# Shaping a minibinder for an archaeal DUF3368 protein

The target, an archaeal DUF3368 domain-containing protein: MVNKVCADTGPILHLQEINKVKLLKIFKKIFISKYVKEELSKYKIEKLPKNFELEKINKNQVALITTKYNLDIGESSIIWLCKSLNIPLILTDDLDAREIAKHLDLKPIGTIGIIVRCFREKIINQKESIKILKEIYDESSLFVTSELINYAVSEIKKFSR

The starting binder, 73 residues long: MFTEEEFEKLVKKVEKLLDKPPEKISIKELEEYYKELKKFHNYFRKTGDKENAKRALILMLMIIIDLDLLYEV

Co-folded model of the target and the binder:
Amino acid sequence: MVNKVCADTGPILHLQEINKVKLLKIFKKIFISKYVKEELSKYKIEKLPKNFELEKINKNQVALITTKYNLDIGESSIIWLCKSLNIPLILTDDLDAREIAKHLDLKPIGTIGIIVRCFREKIINQKESIKILKEIYDESSLFVTSELINYAVSEIKKFSR
Amino acid sequence: MFTEEEFEKLVKKVEKLLDKPPEKISIKELEEYYKELKKFHNYFRKTGDKENAKRALILMLMIIIDLDLLYEV
Repeated sequence: MVNKVCADTGPILHLQEINKVKLLKIFKKIFISKYVKEELSKYKIEKLPKNFELEKINKNQVALITTKYNLDIGESSIIWLCKSLNIPLILTDDLDAREIAKHLDLKPIGTIGIIVRCFREKIINQKESIKILKEIYDESSLFVTSELINYAVSEIKKFSR
Repeated sequence: MFTEEEFEKLVKKVEKLLDKPPEKISIKELEEYYKELKKFHNYFRKTGDKENAKRALILMLMIIIDLDLLYEV
């Protein structure tokens, strides 16, 4: 069971778009920065589950990450939070942020990964998981192909035996 | 180094790895193949090979699904 994570905007937005932000309760505590909160407000996402916590950031140190790794300020702030709080798990769908996170010994998880983990942890069953994966493809702004969704479905089916 | 033959060899290795049960998949192998696929993806984008760029990207995203599944806290 995973206790604490830091989350970028992407996974929160994409789960909210399909009314499944509650799946993030698989994590005991989710830290976000003011930059992520501001970005979520632009998408009119004002209300988050109770396990979310706004955490202070160091603007100067976040800016150094932005410059050094050529990442946007939101992504940089979440990487900074992970390092500052000694939290190894970061939620992001951005491939550049994922690579920098791995370089910094963090473990990135994307939206599809969160759904598949919810299945493994028995929070959702196989039928629900497949339906949710199709909803991500059909109804969210996450850029995915049907091939990728079909692969995620096949991974879920391997676990069901 | 960035020939079609070398790319097809990499694709076959990745597809073989991805066919394994998740508990038998090596995180180290996934990460190594991801890096190789990214080099080909960048090459195909730069040279305008949209079809092979897409093939490389899809395999990278499939690897990510397995990495997300396999990473431990």

The target's site is mostly helical. It combines nonpolar side chains (I112, V116, F119, L148, Y151, F159) with charged ones (R98, E99, R117, R120, E147, E155, K158), and the binder meets it chiefly through its third helix. Every structure and binding outcome here is computed, not measured. Each variant is made from, and compared with, the best design so far, called the reference.

## 1. M62L

Binder M62, in helix 3, lies against target E147 and Y151. What does M62L do to predicted binding?

It impairs it. Leucine keeps Y151 and picks up L148 but loses E147, perhaps because a shorter, branched side chain cannot reach it. The starting design remains the reference.

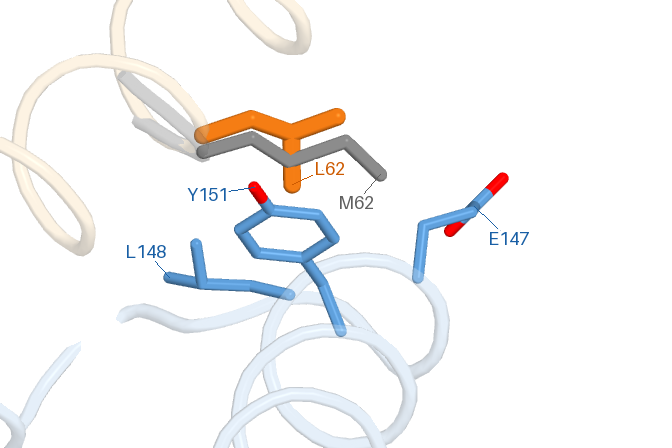
M62L beside target E147, L148 and Y151, with the old side chain gray, the new one orange and target residues blue. Dashes in these pictures mark polar contacts in a single prediction; only those that persist from model to model count as bonds in the text.

## 2. L61Q

Binder L61, also in helix 3, touches target L95 and L148. Is the L61Q variant predicted to hold the target as well as before?

Yes, and even better. Glutamine retains only L148, while binder Y34 gains a hydrogen bond to target E99. That bond also appeared with M62L, so the contacts do not readily explain the gain. L61Q is carried forward.

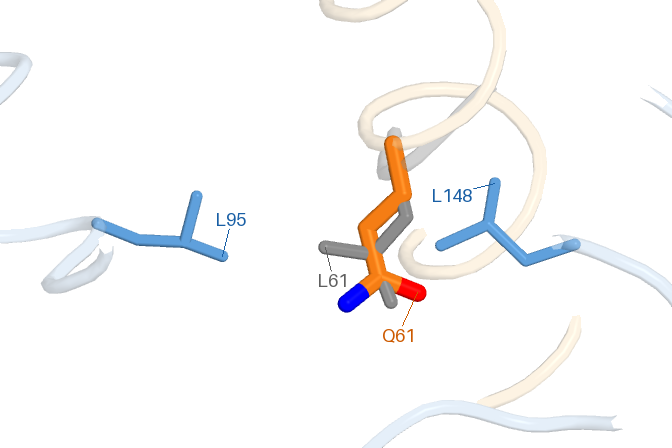
L61Q with target L95 and L148.

## 3. D19A and I65M

Binder D19, in helix 1, hydrogen-bonds through its backbone to target K158. Binder I65, in helix 3, nestles among target I112, L148, Y151 and A152. What is the expected consequence of combining D19A and I65M?

Greatly reduced binding. Alanine makes no lasting contact, methionine trades L148 for E155, and binder L18 and P22 also let go of K158. Either a loosened hold on K158 or a poorer nonpolar fit could be responsible. Neither replacement is kept.

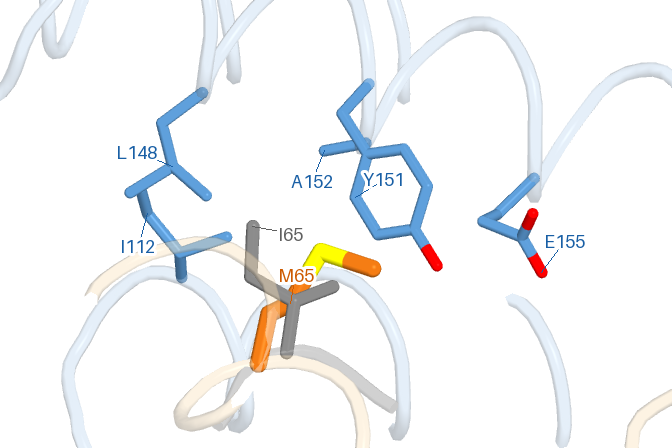
I65M with target I112, L148, Y151, A152 and E155.

## 4. P22F and M62K

Binder P22, in a loop, rests on target K158 and F159, while binder M62 touches target E147 and Y151. How do P22F and M62K together affect predicted binding?

They improve it. Phenylalanine keeps proline's partners and adds E155. Lysine preserves methionine's contacts and forms a salt bridge with E147. Elsewhere, binder L69 gains target F119, and binder D68 switches its salt bridge from target R98 to R117. A broader ring and a complementary charge are both plausible contributors, though their shares are unknown. Both join Q61 in the reference.

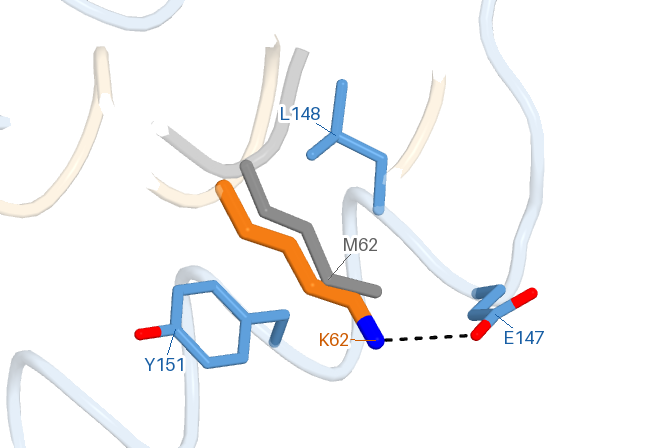
M62K with target E147, L148 and Y151.

## 5. K62L

Binder K62 lies along target Y151 and pairs with the acid of E147. Does the K62L variant grip as well in the model?

No, far less well. Leucine again touches L148 and Y151 but misses E147. Having now trailed both methionine and lysine, it suggests that this position prefers a long, flexible chain, probably helped by a positive tip. K62 stays.

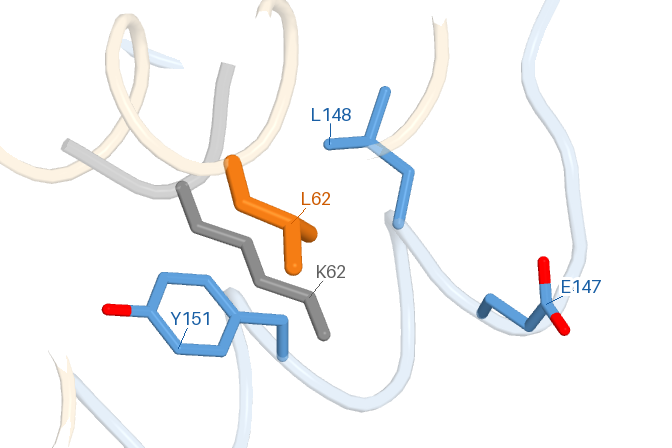
K62L with target E147, L148 and Y151.

## 6. D66G

Binder D66, in helix 3, touches and hydrogen-bonds to target Y151, and sits near the like-charged E155. What follows for predicted binding from D66G?

It is greatly reduced. Glycine has no stable contact, the binder shifts on the target, and binder K20 and F22 lose target K158. The Y151 bond probably outweighs any repulsion from E155, although glycine may also destabilize the helix. D66 is retained.

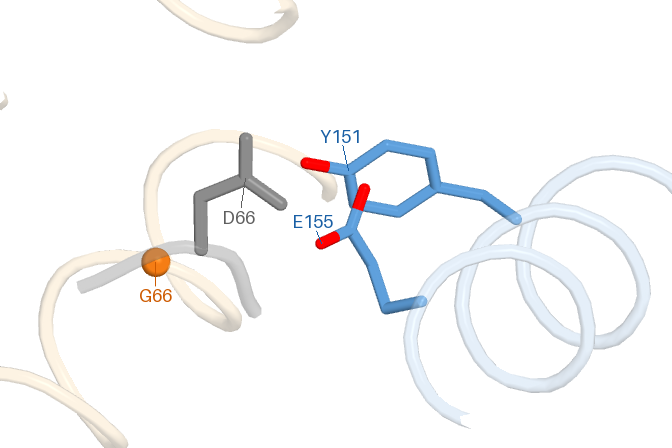
D66G with target Y151 and E155.

## 7. L69I

Near the end of helix 3, binder L69 contacts target V116, F119, E155 and F159. What is the computed effect of L69I on binding?

Binding is impaired. Isoleucine keeps V116 and E155 and makes a backbone hydrogen bond to target R120, but loses both phenylalanines. Branching closer to the backbone seems to give the wrong shape for reaching those rings. The reference keeps leucine.

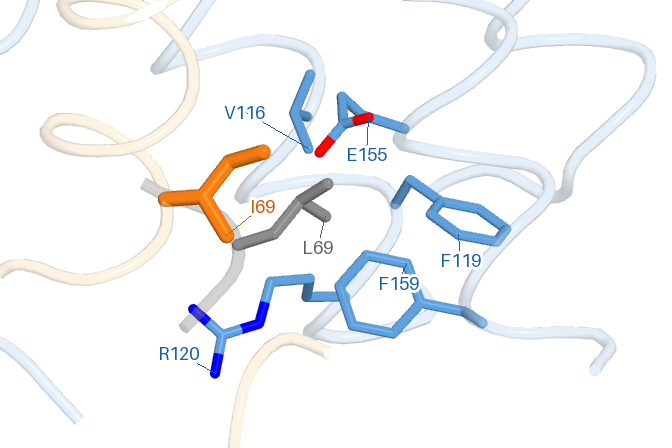
L69I with target V116, F119, R120, E155 and F159.

## 8. L69E

The same binder leucine, set against target V116, F119, E155 and F159, now becomes glutamate. Is the L69E variant expected to hold on as firmly?

No, it holds less well. Glutamate keeps V116 and gains a salt bridge and a backbone hydrogen bond with target R120, but gives up the other partners. As with isoleucine, the lost aromatic contacts probably matter more than the new bonds. L69 stays.

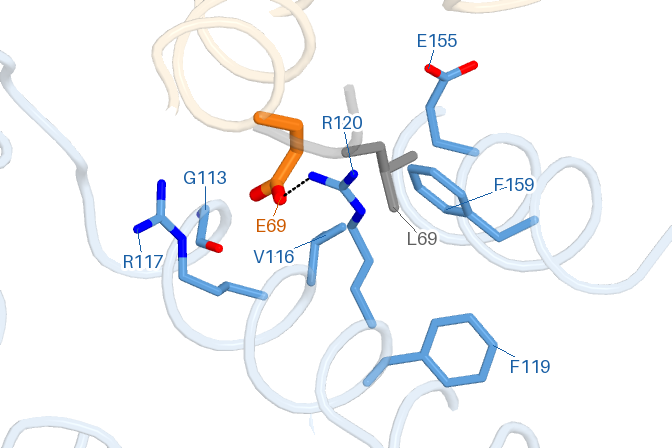
L69E with target G113, V116, R117, F119, R120, E155 and F159.

## 9. D68L

Binder D68, in helix 3, sits against target G113, forms a salt bridge with R117 and bonds through its backbone to R120. What does D68L mean for modelled binding?

Reduced binding. Leucine retains only G113, and binder I64 and I65 lose target R98 and I112, respectively. A spot flanked by arginines appears to suit an acid better than a hydrocarbon of similar size. The replacement is dropped.

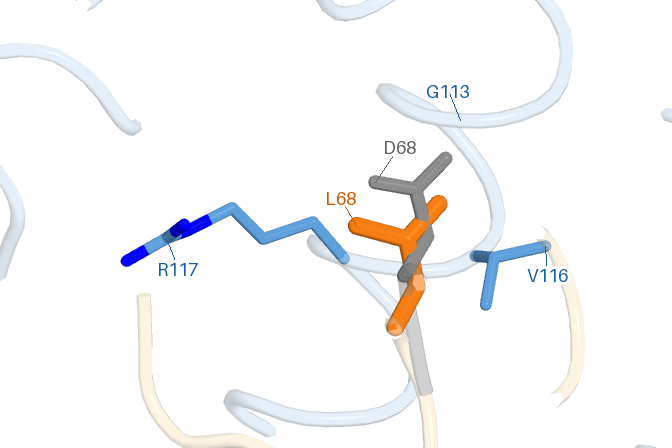
D68L with target G113, V116 and R117.

## 10. L18E and I25L

Binder L18, in helix 1, makes a backbone hydrogen bond to target K158, which binder I25 just grazes from a loop. How does predicted binding respond to L18E with I25L?

It is severely impaired. Glutamate keeps the bond and adds target Y151, while the new leucine has no persistent contact. Binder F22, I58 and I65 lose target K158, L148 and E155, respectively. The pair may disturb how the binder supports its interface, but neither replacement can be singled out, and neither is kept.

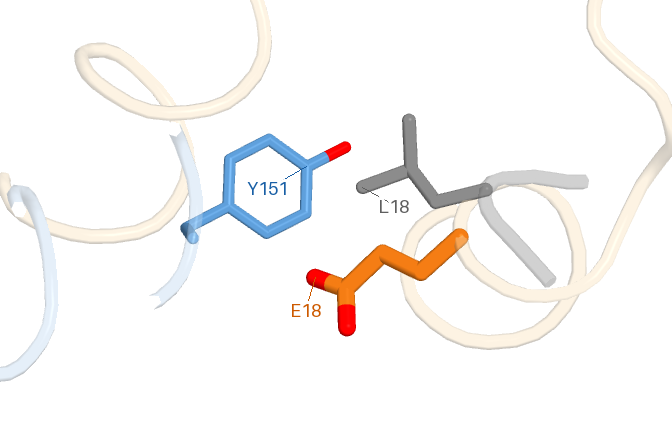
L18E with target Y151.

## 11. F22R and V73L

Binder F22 covers target E155, K158 and F159, and the binder's last residue, V73, brushes target V2, K107 and R117. With F22R and V73L, is the predicted hold as good as before?

No, it is weaker. Arginine forms a salt bridge with E155 but abandons the ring's packing, while leucine settles against target V2, L89 and R117. Losing the ring may be costly, though the terminal replacement could also be responsible. The reference is unchanged.

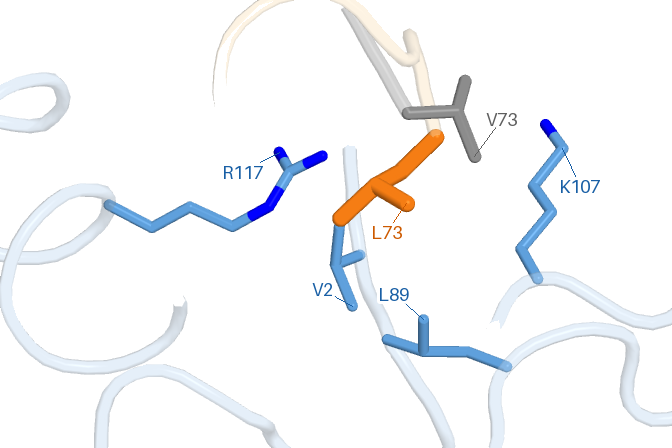
V73L with target V2, L89, K107 and R117.

## 12. I58Y

Binder I58, in helix 3, leans on target E147 and L148. What consequence is computed for I58Y?

Essentially unaltered binding. Tyrosine touches the same residues, so there seems to be room for a ring. Binder K62 loses its salt bridge with target E147, which suggests that this bridge is dispensable or that tyrosine compensates for it. The reference keeps I58.

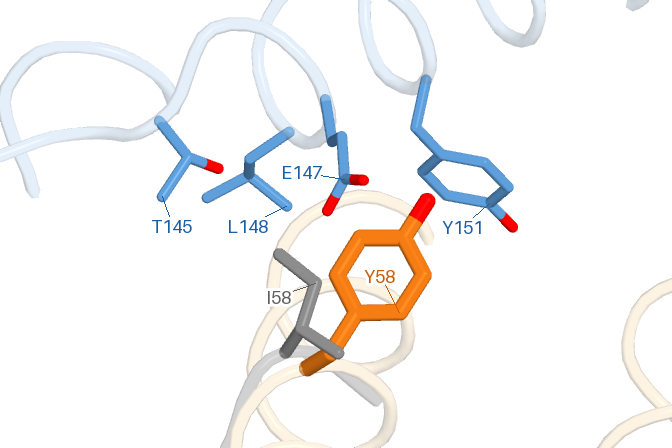
I58Y with target T145, E147, L148 and Y151.

## 13. L70Q

Binder L70, in helix 3, has only a glancing contact with target R120. What does L70Q do to expected binding?

It impairs it. Glutamine is just as marginal at the interface, so direct contacts offer no explanation. Binder F22 loses target E155 and K158, hinting that leucine helps position other parts of the binder. L70 remains.

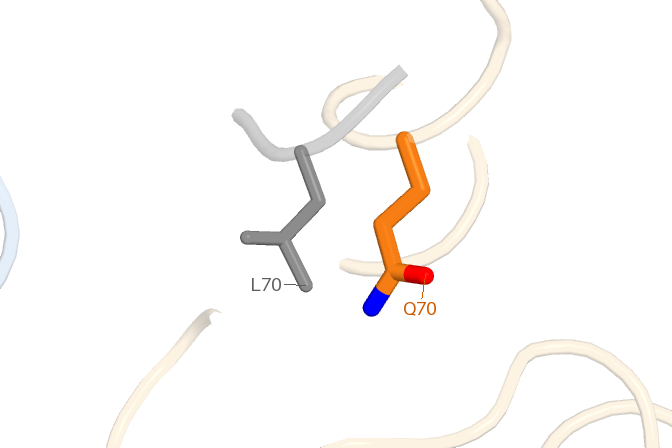
L70Q, with no target residue near enough to be drawn.

## 14. V73I

In the binder's terminal loop, V73 lightly touches target V2, K107 and R117. Does the V73I variant hold the target as well in the prediction?

No, less well. Isoleucine packs against V2, L89 and R117, as leucine did, but binder D68 loses its salt bridge with target R117. Extra nonpolar bulk here may unsettle the polar contacts nearby. The replacement is set aside.

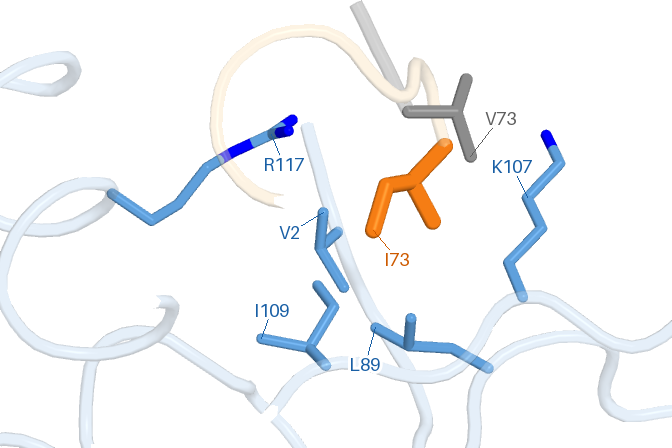
V73I with target V2, L89, K107, I109 and R117.

## 15. H41F and V73K

Binder H41, in helix 2, has no regular partner on the target, and binder V73 skims target V2, K107 and R117. What is the predicted result of H41F with V73K?

Binding is about the same. Phenylalanine reaches target L95, and lysine makes a backbone hydrogen bond to R117. Both replacements may be neutral, or they may offset each other. Neither is carried forward.

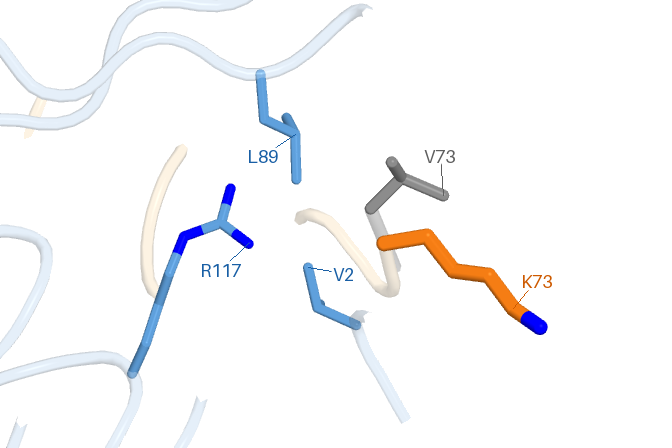
V73K with target V2, L89 and R117.

## 16. I64M

Binder I64, in helix 3, rests against target R98. How does I64M affect modelled binding?

It has no real effect. Methionine makes only faint contact with target R98, K102 and P108, so close packing here is probably not essential. I64 stays in the reference.

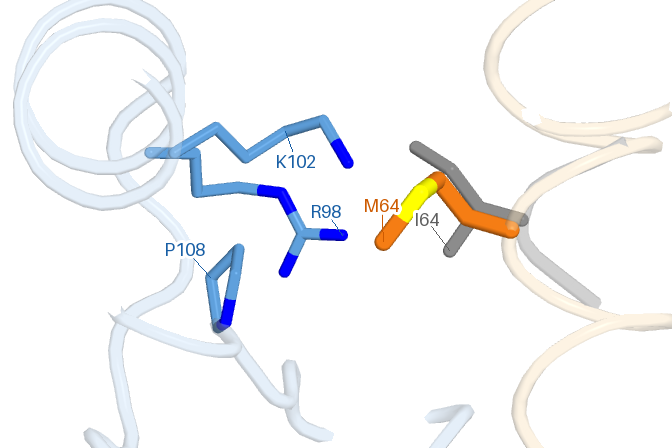
I64M with target R98, K102 and P108.

## 17. V73N

Binder V73, with its slight contacts to target V2, K107 and R117, now becomes asparagine. Is the V73N variant predicted to hold on as well as the reference?

Yes, and even better. Asparagine makes a backbone hydrogen bond to R117. Lysine made that bond too, without a net gain, so the benefit may also depend on a small, neutral, polar side chain beside the arginine. V73N is kept.

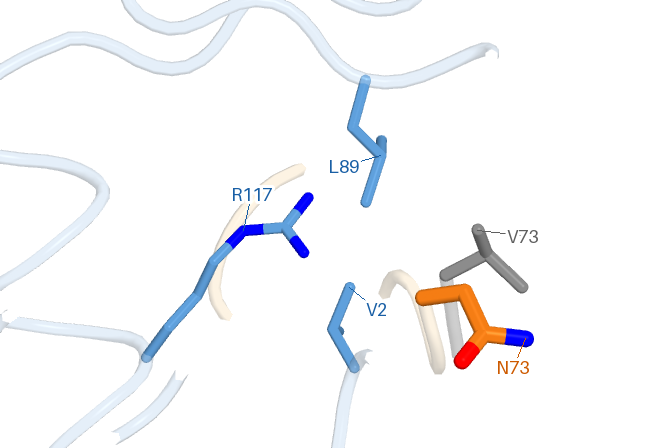
V73N with target V2, L89 and R117.

## What does this target want from a binder?

The best design carries P22F, L61Q, M62K and V73N. Its interface is modelled with confidence, and it is predicted to bind far better than the start.

Its sequence: MFTEEEFEKLVKKVEKLLDKPFEKISIKELEEYYKELKKFHNYFRKTGDKENAKRALILMQKIIIDLDLLYEN

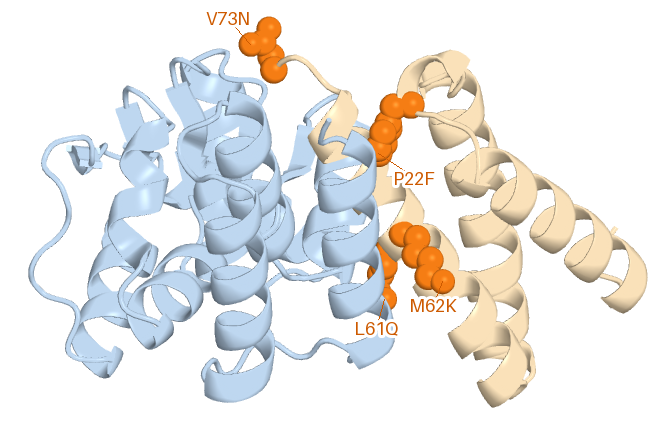
The final complex, with the target pale blue, the binder pale orange and side chains that differ from the start as orange spheres.

The predictions favor a third helix with a well-fitted nonpolar center: leucine at binder position 69 against target V116, F119 and F159, and probably isoleucine at 65 among target I112, L148, Y151 and A152. Around it they favor polar partners: a long lysine at 62 toward target E147, aspartate at 66 for target Y151, and an acid at 68 for target R117.

At the margins, they favor glutamine over leucine at binder position 61, asparagine at 73 and leucine at 70. Phenylalanine at 22, over target K158 and F159, also looks useful, though it was never tested alone. Positions 58 and 64 tolerate the alternatives tried.

The predictions argue against leucine at 62 or 68, glycine at 66, isoleucine or glutamate at 69, and larger nonpolar side chains at the binder's C-terminus. They also caution against giving up well-fitted packing for a new salt bridge.